Reshaping a minibinder against an archaeal flavin reductase family protein

The surface this binder covers combines a short helix rich in nonpolar side chains, a neighbouring tryptophan, and a stretch of small residues with exposed backbone, flanked by arginines. It belongs to a flavin reductase family protein from a Candidatus Bathyarchaeota archaeon. The binder has 67 residues in three helices. All structures and binding effects here come from computation, not experiment.

Target sequence: MILEDVFRYTDKVYNHLYGEGLLLGSVSKGGAYNLMTIGWGFLGIIWRKPCFIVAVRPSRYTHRLIEETNVFTVNVLPKGMEHIASYCGSVSGREHDKLSELKIKASRGVKVDAPVIHGCPIVYECIVRYRFKLDRDKIPRDVMVIAYPSDDFHTLYLGEIVYMHVDNSMINLL

Starting binder: MPLSIATQERMLRIARRLVRRYRADPSPANKERLFREILPMLRRLQDSNGDDGYYDNQLINLLFDVA

Co-folded model of the target and the binder:
């Protein structure tokens, strides 16, 4: 995997993050998949490896799954599928089989057991290499008031990108 | 007590309308009013929501966009 190729579409990925978000895929120890919509994240380089950092509140079902299995995927939806992001962020995977309800197909990743969503122009497969919870003492007051009125400070998961899917037939819908 | 998807969608629609009202007449007083109106809805979403956070994140981002 060539480092330059991993970041080729980063500007478009950030447009999706700023818009309707991306789908964070996770898997339970029992093999059940979950999708959660995320709107905050970082593509970058540390330890000479490409990485995707994602933010997940401890209160979310996805947080438990990533703590259990240490892997995740980041799935970039094509234009026109924004309703999937809305739904995946509105109900819990504890109570819903979101894939069946939305009639979307997923496969196990090439490198990780987390779900790769079919039809996405881009999917990143990640292994958690580091994690940290945001420290109350270091968060600006204006951010505290907006994002953390009930605490629940995000855990940031630093995921090494170990595989990247690019669907050339879907890339024009990125 | 969990909130229905319909209630969460309604809260987001209300928040968007309040932001539009603020943007039509921005002032420090009107920003403070906007925050007083949105923050209770956001807290309710966060307290009741075992979900993966779409609607509370949307309200958060609306407030960041005007802060």
């Amino acid at each position: 995997m060539i480092l330059e190729d991993v970041f080729r579409y980063t500007d478009k990925v950030y447009n999706h993050l700023y818009g309707e978000g991306l789908l964070l895929g996770s898997v339970s120890k029992g093999g059940a998949y979950n999708l959660m919509t995320i709107g905050w994240g970082f593509l970058g380089i540390i330890w000479r490896k490409p990485c995707f950092i994602v933010a997940v509140r401890p209160s979310r079902y996805t947080h438990r799954l990533i703590e259990e299995t240490n892997v995740f995927t980041v799935n970039v939806l094509p234009k026109g599928m924004e309703h999937i992001a809305s739904y995946c962020g509105s109900v819990s995977g504890r109570e819903h089989d979101k894939l069946s309800e939305l009639k979307i197909k997923a496969s196990r990743g090439v490198k990780v057991d987390a779900p790769v969503i079919h039809g996405c122009p881009i999917v990143y497969e990640c292994i958690v290499r580091y994690r940290f919870k945001l420290d109350r003492d270091k968060i600006p007051r204006d951010v505290m008031v907006i994002a953390y009125p009930s605490d629940d400070f995000h855990t940031l998961y630093l995921g090494e990108i170990v595989y990247m899917h690019v669907d050339n037939s879907m890339i024009n819908l990125l | 007590m969990p909130l229905s998807i319909a209630t969460q969608e309604r809260m987001l629609r209300i928040a968007r309308r309040l932001v539009r009202r603020y943007r039509a007449d921005p002032s420090p007083a009107n920003k403070e009013r906007l925050f007083r109106e949105i923050l209770p809805m956001l807290r309710r979403l966060q307290d009741s929501n075992g979900d993966d956070g779409y609607y509370d994140n949307q309200l958060i981002n609306l407030l960041f966009d005007v802060a």

At the start, binder Phe35, Ile60, Leu63 and Phe64 gather around target Ile146, while the binder's loop leading into helix 3 lies along target Gly89. Each step makes two changes to the incumbent, meaning the best design so far, which is initially the starting binder. Change labels always refer to the binder.

1. With F35Y/Q58M, the binder is predicted to perform like the incumbent. In helix 2, Phe35 rests against target Ile146, whereas the more polar tyrosine only grazes it. Position 58 in helix 3 hardly reaches target Gly19 as either glutamine or methionine. Elsewhere, binder Asp51 picks up target Tyr61 and a hydrogen bond to target Ser92, so small gains and losses may cancel. Neither change is kept.

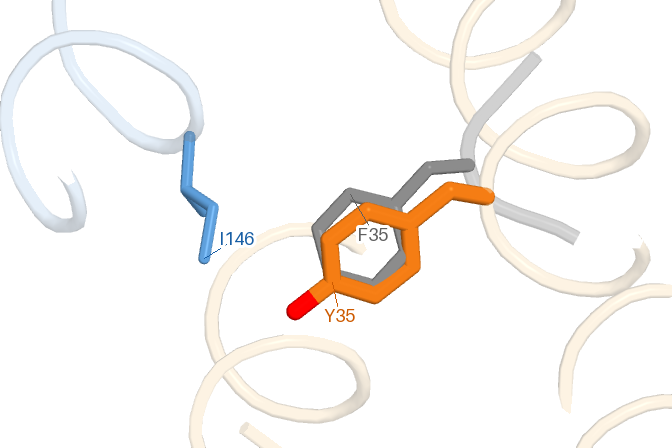
F35Y beside target Ile146, with the old side chain gray, the new one orange and target residues blue. Only one of the repeated predictions is pictured each time, with dashes for its possible hydrogen bonds; some don't hold up in repeat predictions, and the text doesn't count them.

2. From what the model says, I5L/Y55W likely has no effect on binding. Ile5 in helix 1 leans on target Tyr87; leucine gives that up and just brushes target Ser90. In helix 3, Tyr55 lies against Ser90, and tryptophan keeps that contact, adds a hydrogen bond to it and extends to target Ser86. The larger ring covers more surface, but the pair brings no net benefit and is dropped.

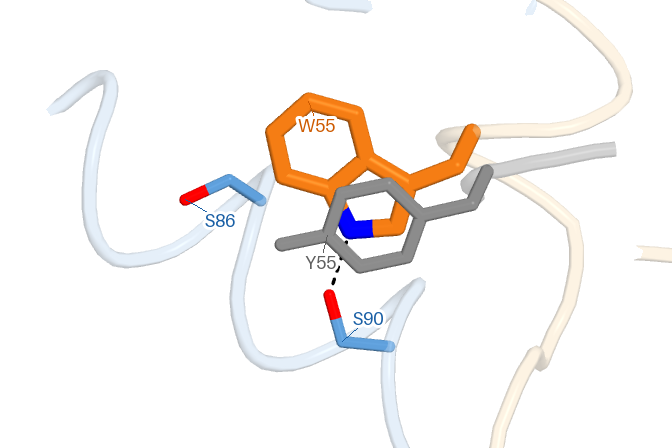
Y55W with target Ser86 and Ser90.

3. Carrying Y54F/D65E, the binder is expected to attach about as firmly as the incumbent. Tyr54, early in helix 3, sits among target Thr37, Ala85, Ser86 and Gly89. Phenylalanine trades Ala85 for target Glu20 and preserves the backbone hydrogen bond to Gly89, suggesting the hydroxyl is dispensable. Near the end of that helix, the longer Glu65 hydrogen bonds to target Tyr18, which Asp65 scarcely reaches. The incumbent stays.

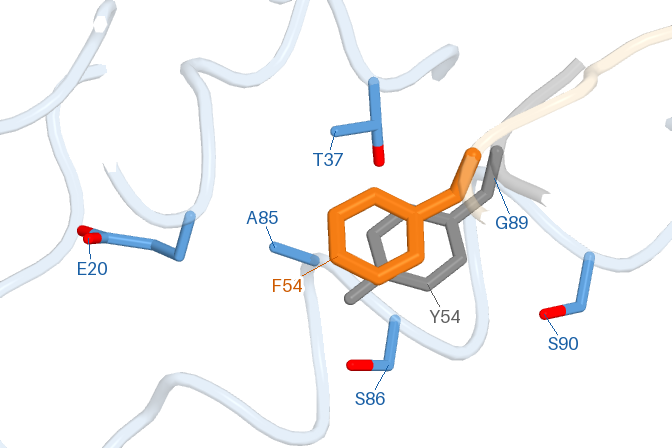
Y54F among target Glu20, Thr37, Ala85, Ser86, Gly89 and Ser90.

4. Predicted affinity after G50S/Y55H stands level with that of the incumbent. Gly50, in the loop before helix 3, only skims target Ser92, while Ser50 makes a hydrogen bond to target Arg60 through backbone. His55 replaces tyrosine's packing against target Ser90 with a hydrogen bond. That exposed serine seems content with either kind of neighbour, and neither change is retained.

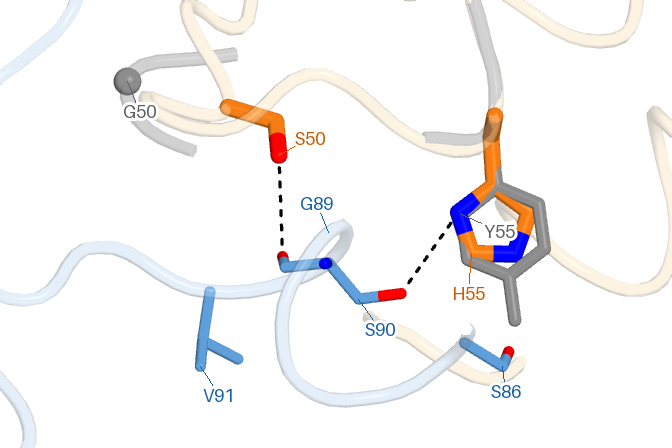
G50S/Y55H near target Ser86, Gly89, Ser90 and Val91, with the old binder laid onto the new pose.

5. Once I5A/D56N is introduced, the modelled binder is neither tighter nor weaker. Alanine is too short to keep Ile5's contact with target Tyr87, and neutral Asn56 in helix 3 loses the aspartate's salt bridge to target Arg60. Meanwhile binder Leu39 settles against target Val145, and binder Gln46 hydrogen bonds to the backbone of target Ala147. Either these compensate, or the lost contacts contribute little. The incumbent is unchanged.

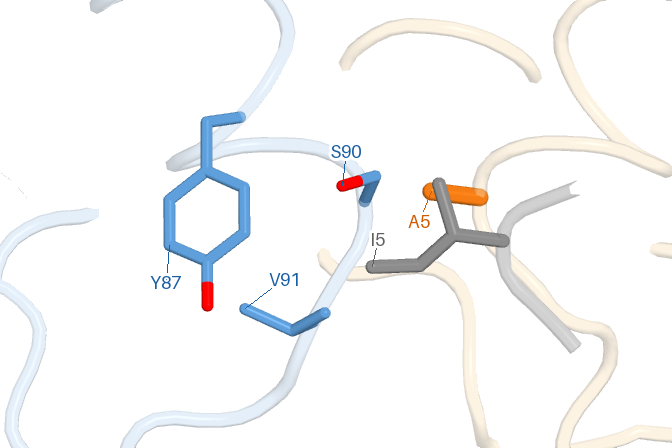
I5A near target Tyr87, Ser90 and Val91.

6. With G50S/F64K, the binder is predicted to underperform the incumbent by a wide margin. No reliable pose emerges, so there are no new contacts to read. Phe64, late in helix 3, ordinarily fits among target Trp40, Val143, Ile146 and Ala147, a greasy site where a lysine's charge would be costly to bury. Since G50S is tolerated alongside another change in step 4, F64K is the likelier culprit. The pair is rejected.

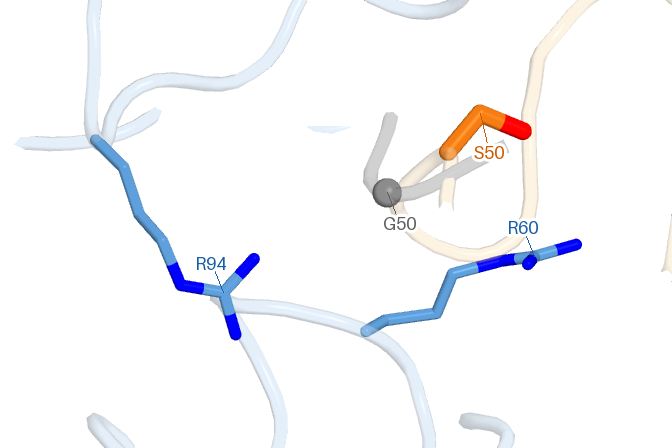
G50S near target Arg60 and Arg94, with the variant laid onto the earlier design's pose.

7. The model suggests G53T/Y54A leaves binding about where it is. In the loop, Thr53 exchanges glycine's backbone hydrogen bond with target Gly89 for one to target Arg60, and nestles against target Ser90 and Val91. Ala54 sheds most of the tyrosine's packing but retains its backbone bond to Gly89. Binder Asp51 also gains a salt bridge to target Arg94, and binder Asp52 hydrogen bonds to target Thr62. The loop apparently can rearrange to make up for a missing ring. Neither change goes forward.

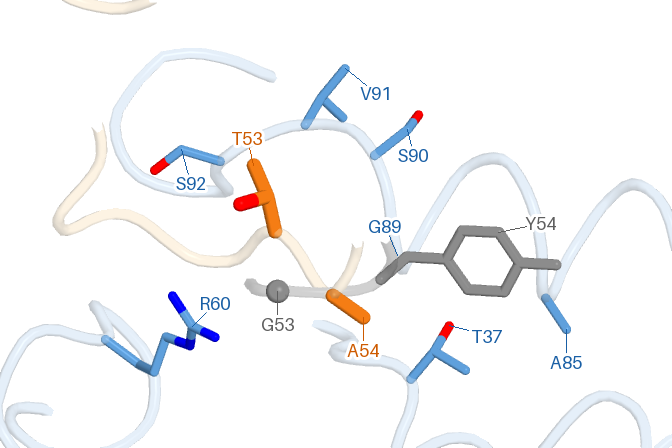
G53T/Y54A with target Thr37, Arg60, Ala85, Gly89, Ser90, Val91 and Ser92.

8. Carrying D51Q/F64V, the binder should hold on with equal firmness, according to the prediction. Loop position 51 makes only glancing contacts around target Gly89 and Val91, with or without its charge. Val64 keeps target Ile146 but loses the rest of the phenylalanine's contacts. Set beside step 6, this suggests that nonpolar character matters more at 64 than size. The incumbent remains.

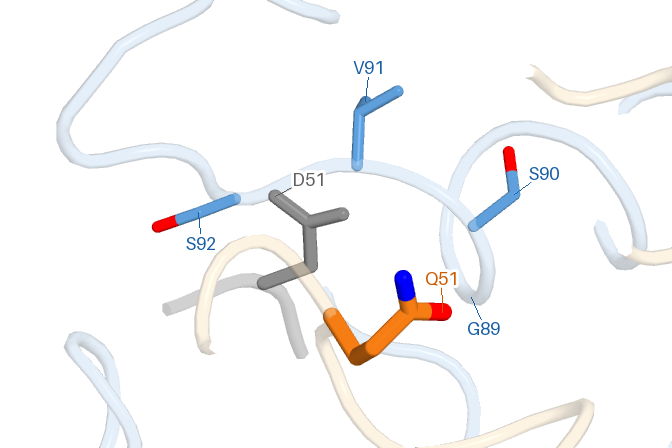
D51Q beside target Gly89, Ser90, Val91 and Ser92.

9. Computed affinity after L39A/F64H falls below that of the incumbent. The model cannot place this variant with any certainty. Alanine shortens a helix 2 side chain that lightly touches target Val145, and histidine puts a polar ring into Phe64's hydrophobic site. Trouble at 64 would fit the lysine and valine results, but L39A may contribute too. Both are discarded.

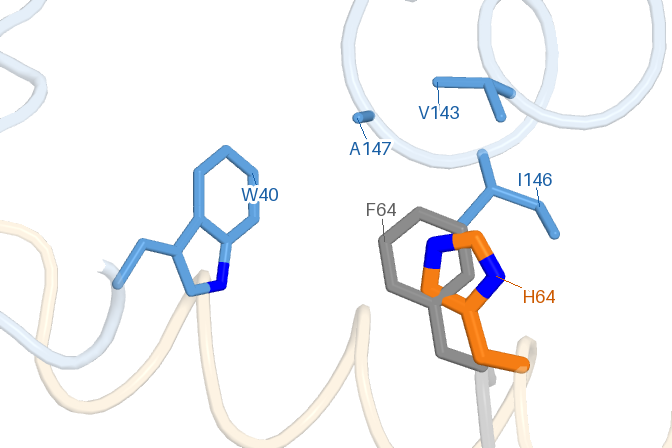
F64H among target Trp40, Val143, Ile146 and Ala147.

10. Once S27T/L42I is introduced, the design becomes a tighter binder in the prediction. Loop position 27 has no persistent target contact before or after. In helix 2, Leu42 only grazes target Ile146, whereas the branched Ile42 sits against target Pro149, whose ring suits a nonpolar partner. The Leu39 and Gln46 contacts from step 5 reappear, though they come with no net gain there. The new proline contact is a plausible explanation, but an indirect effect of Thr27 cannot be excluded. This variant becomes the incumbent.

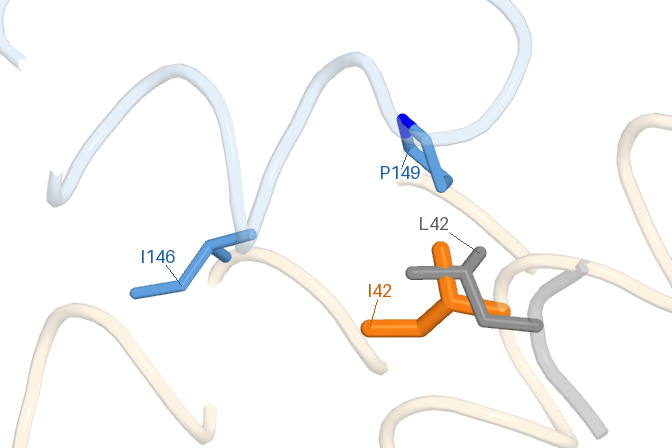
L42I with target Ile146 and Pro149.

11. With Q46M/N61L, the binder is predicted to underperform the new incumbent. Met46 in helix 2 still meets target Pro149 and reaches target Arg57, but cannot reproduce glutamine's hydrogen bond to the backbone of target Ala147. Leu61 in helix 3 likewise forfeits asparagine's hydrogen bond to target Trp40, and binder Ile60 and Phe64 lose that tryptophan too. New contacts from binder Ile5 and Asp51 evidently do not make up for replacing these amides with greasy side chains. The pair is dropped.

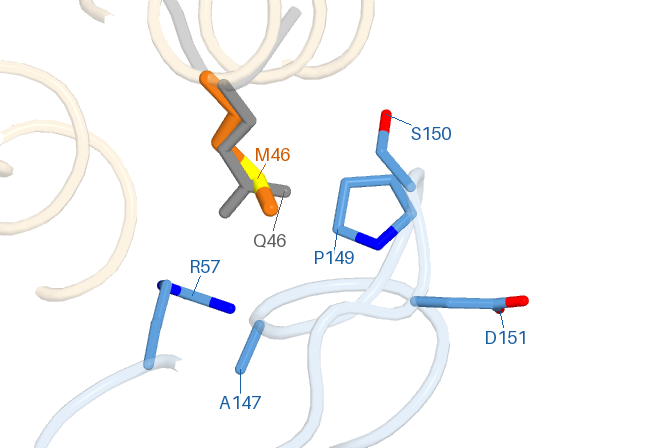
Q46M with target Arg57, Ala147, Pro149, Ser150 and Asp151.

12. From what the model says, R43V/L63R likely diminishes binding. Arg43 in helix 2 lies along target Pro149 and hydrogen bonds to its backbone; the short valine merely brushes target Ser150. Arg63 in helix 3 keeps leucine's contact with target Ile146 and adds a bond to its backbone, but brings charge into a nonpolar cluster. Binder Leu39 shifts from target Val145 to Pro149, while binder Ile42 loses Pro149 and Gln46 loses its backbone bond. Helix 2 seems to be unseated, though either change could be responsible. Neither is kept.

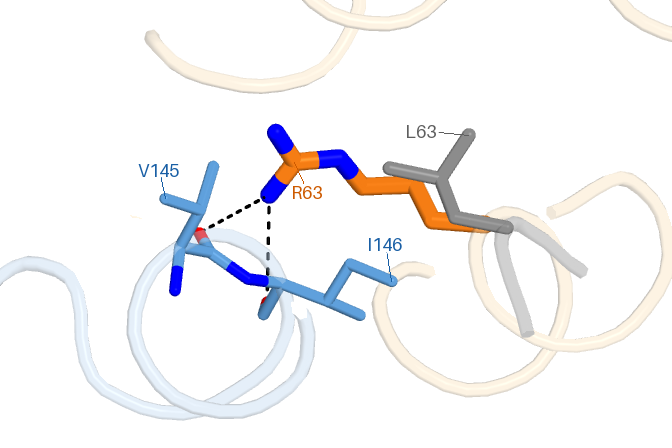
L63R beside target Val145 and Ile146.

13. Carrying G53N/D65I, the binder is expected to attach less firmly. Asn53 loses glycine's backbone hydrogen bond to target Gly89 and, unlike the threonine in step 7, finds no firm replacement. Ile65 abandons the aspartate's faint contact with target Tyr18 and probably leaves a hydrophobic group facing solvent. Either could account for the decline, and the incumbent stays.

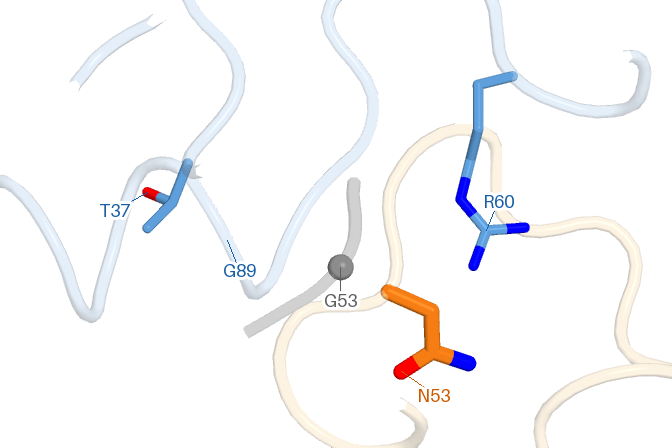
G53N near target Thr37, Arg60 and Gly89.

14. Predicted affinity after L39I/A67Q stands above that of the incumbent. At the binder's C-terminus, glutamine is long enough to lie against target Ile146, which alanine hardly reaches. Ile39 in helix 2 touches target Val145 more lightly than leucine does and grazes target Pro149. Binder Ile60, Asn61 and Phe64 all lose target Trp40, so the contacts explain the gain poorly. They do hint that losing Trp40 is not by itself the problem in step 11. Both changes are carried forward.

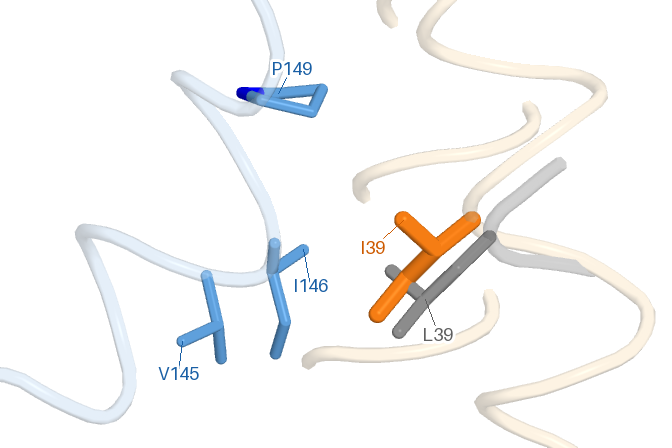
L39I with target Val145, Ile146 and Pro149.

15. Once Y55L/N57Y is introduced, the modelled binder becomes weaker. Leu55 makes only slight contact with target Gly89 and Ser90, whereas tyrosine, tryptophan and histidine all engage that serine. Binder Tyr57, also in helix 3, presses against target Gly39 and Trp40, which the asparagine just skims. Binder Ile60 regains Trp40, and binder Ile5 meets Ser90. Despite the added contacts, losing the ring at 55 or adding bulk at 57 appears costly. The pair is rejected.

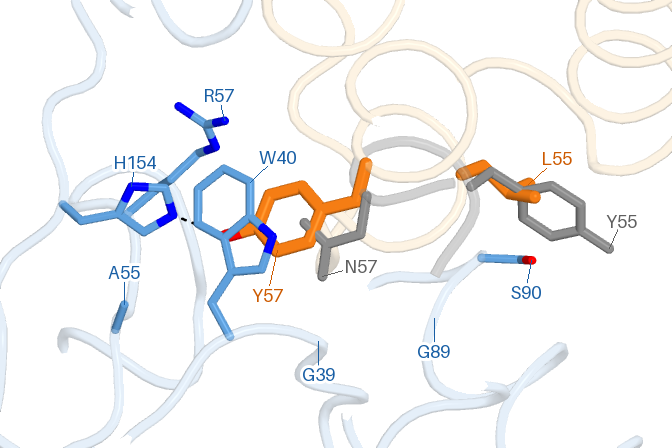
Y55L/N57Y with target Gly39, Trp40, Ala55, Arg57, Gly89, Ser90 and His154.

16. With R43K/Q67R, the binder is predicted to outperform the incumbent. Lys43 maintains the arginine's packing against target Pro149, along with its positive charge. At the C-terminus, Arg67 keeps its aliphatic stem on target Ile146 and forms a salt bridge with target Asp142. That pairing is the most visible reason for the gain, although the two changes are not tested separately. Both are kept.

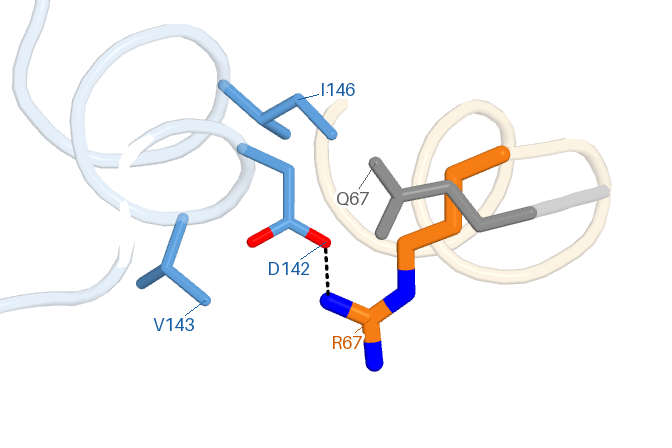
Q67R with target Asp142, Val143 and Ile146.

The best design overall carries S27T/L39I/L42I/R43K/A67R. It is predicted to bind far better than the starting design, with a confidently modelled interface.

Final binder: MPLSIATQERMLRIARRLVRRYRADPTPANKERLFREIIPMIKRLQDSNGDDGYYDNQLINLLFDVR

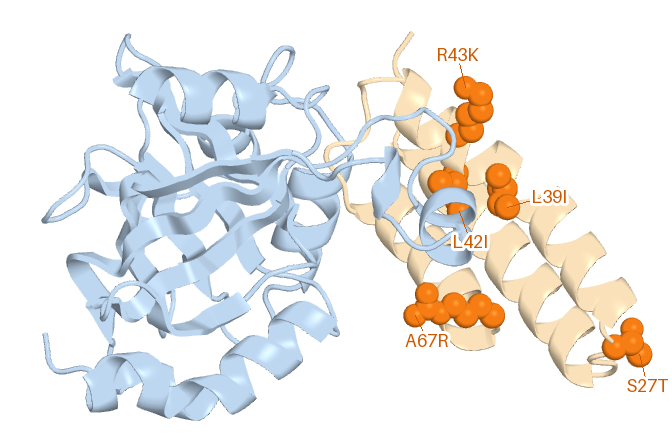
The whole final complex, with the target pale blue, the binder pale orange and the side chains that differ from the start as orange spheres.

What the predictions favor, first, is nonpolar cover for the target helix around Val143, Val145, Ile146 and Ala147, supplied by binder Phe35, Ile39, Ile60, Leu63 and Phe64. Position 64 can apparently be smaller if it stays hydrophobic. At the edge of this patch, they favor a long, positive side chain at binder 67 that can cross target Ile146 and reach Asp142. Around target Pro149, they favor isoleucine at binder 42, a long basic residue at 43, and Gln46 bonding to the backbone of target Ala147.

On the other side, the favored arrangement has the binder's backbone at 52 to 54 hydrogen bonding to target Gly89, a ring at binder 55 against target Ser90, and binder Asp56 paired with target Arg57 and Arg60. This region tolerates considerable variation, and extra contacts here or with target Trp40 do not reliably improve predicted binding. Bearing in mind that every change comes paired with another, the predictions argue against polar or charged residues at binder 63 and 64, a short side chain at 43, and replacements at 46 or 53 that lose a hydrogen bond to the target's backbone without supplying another.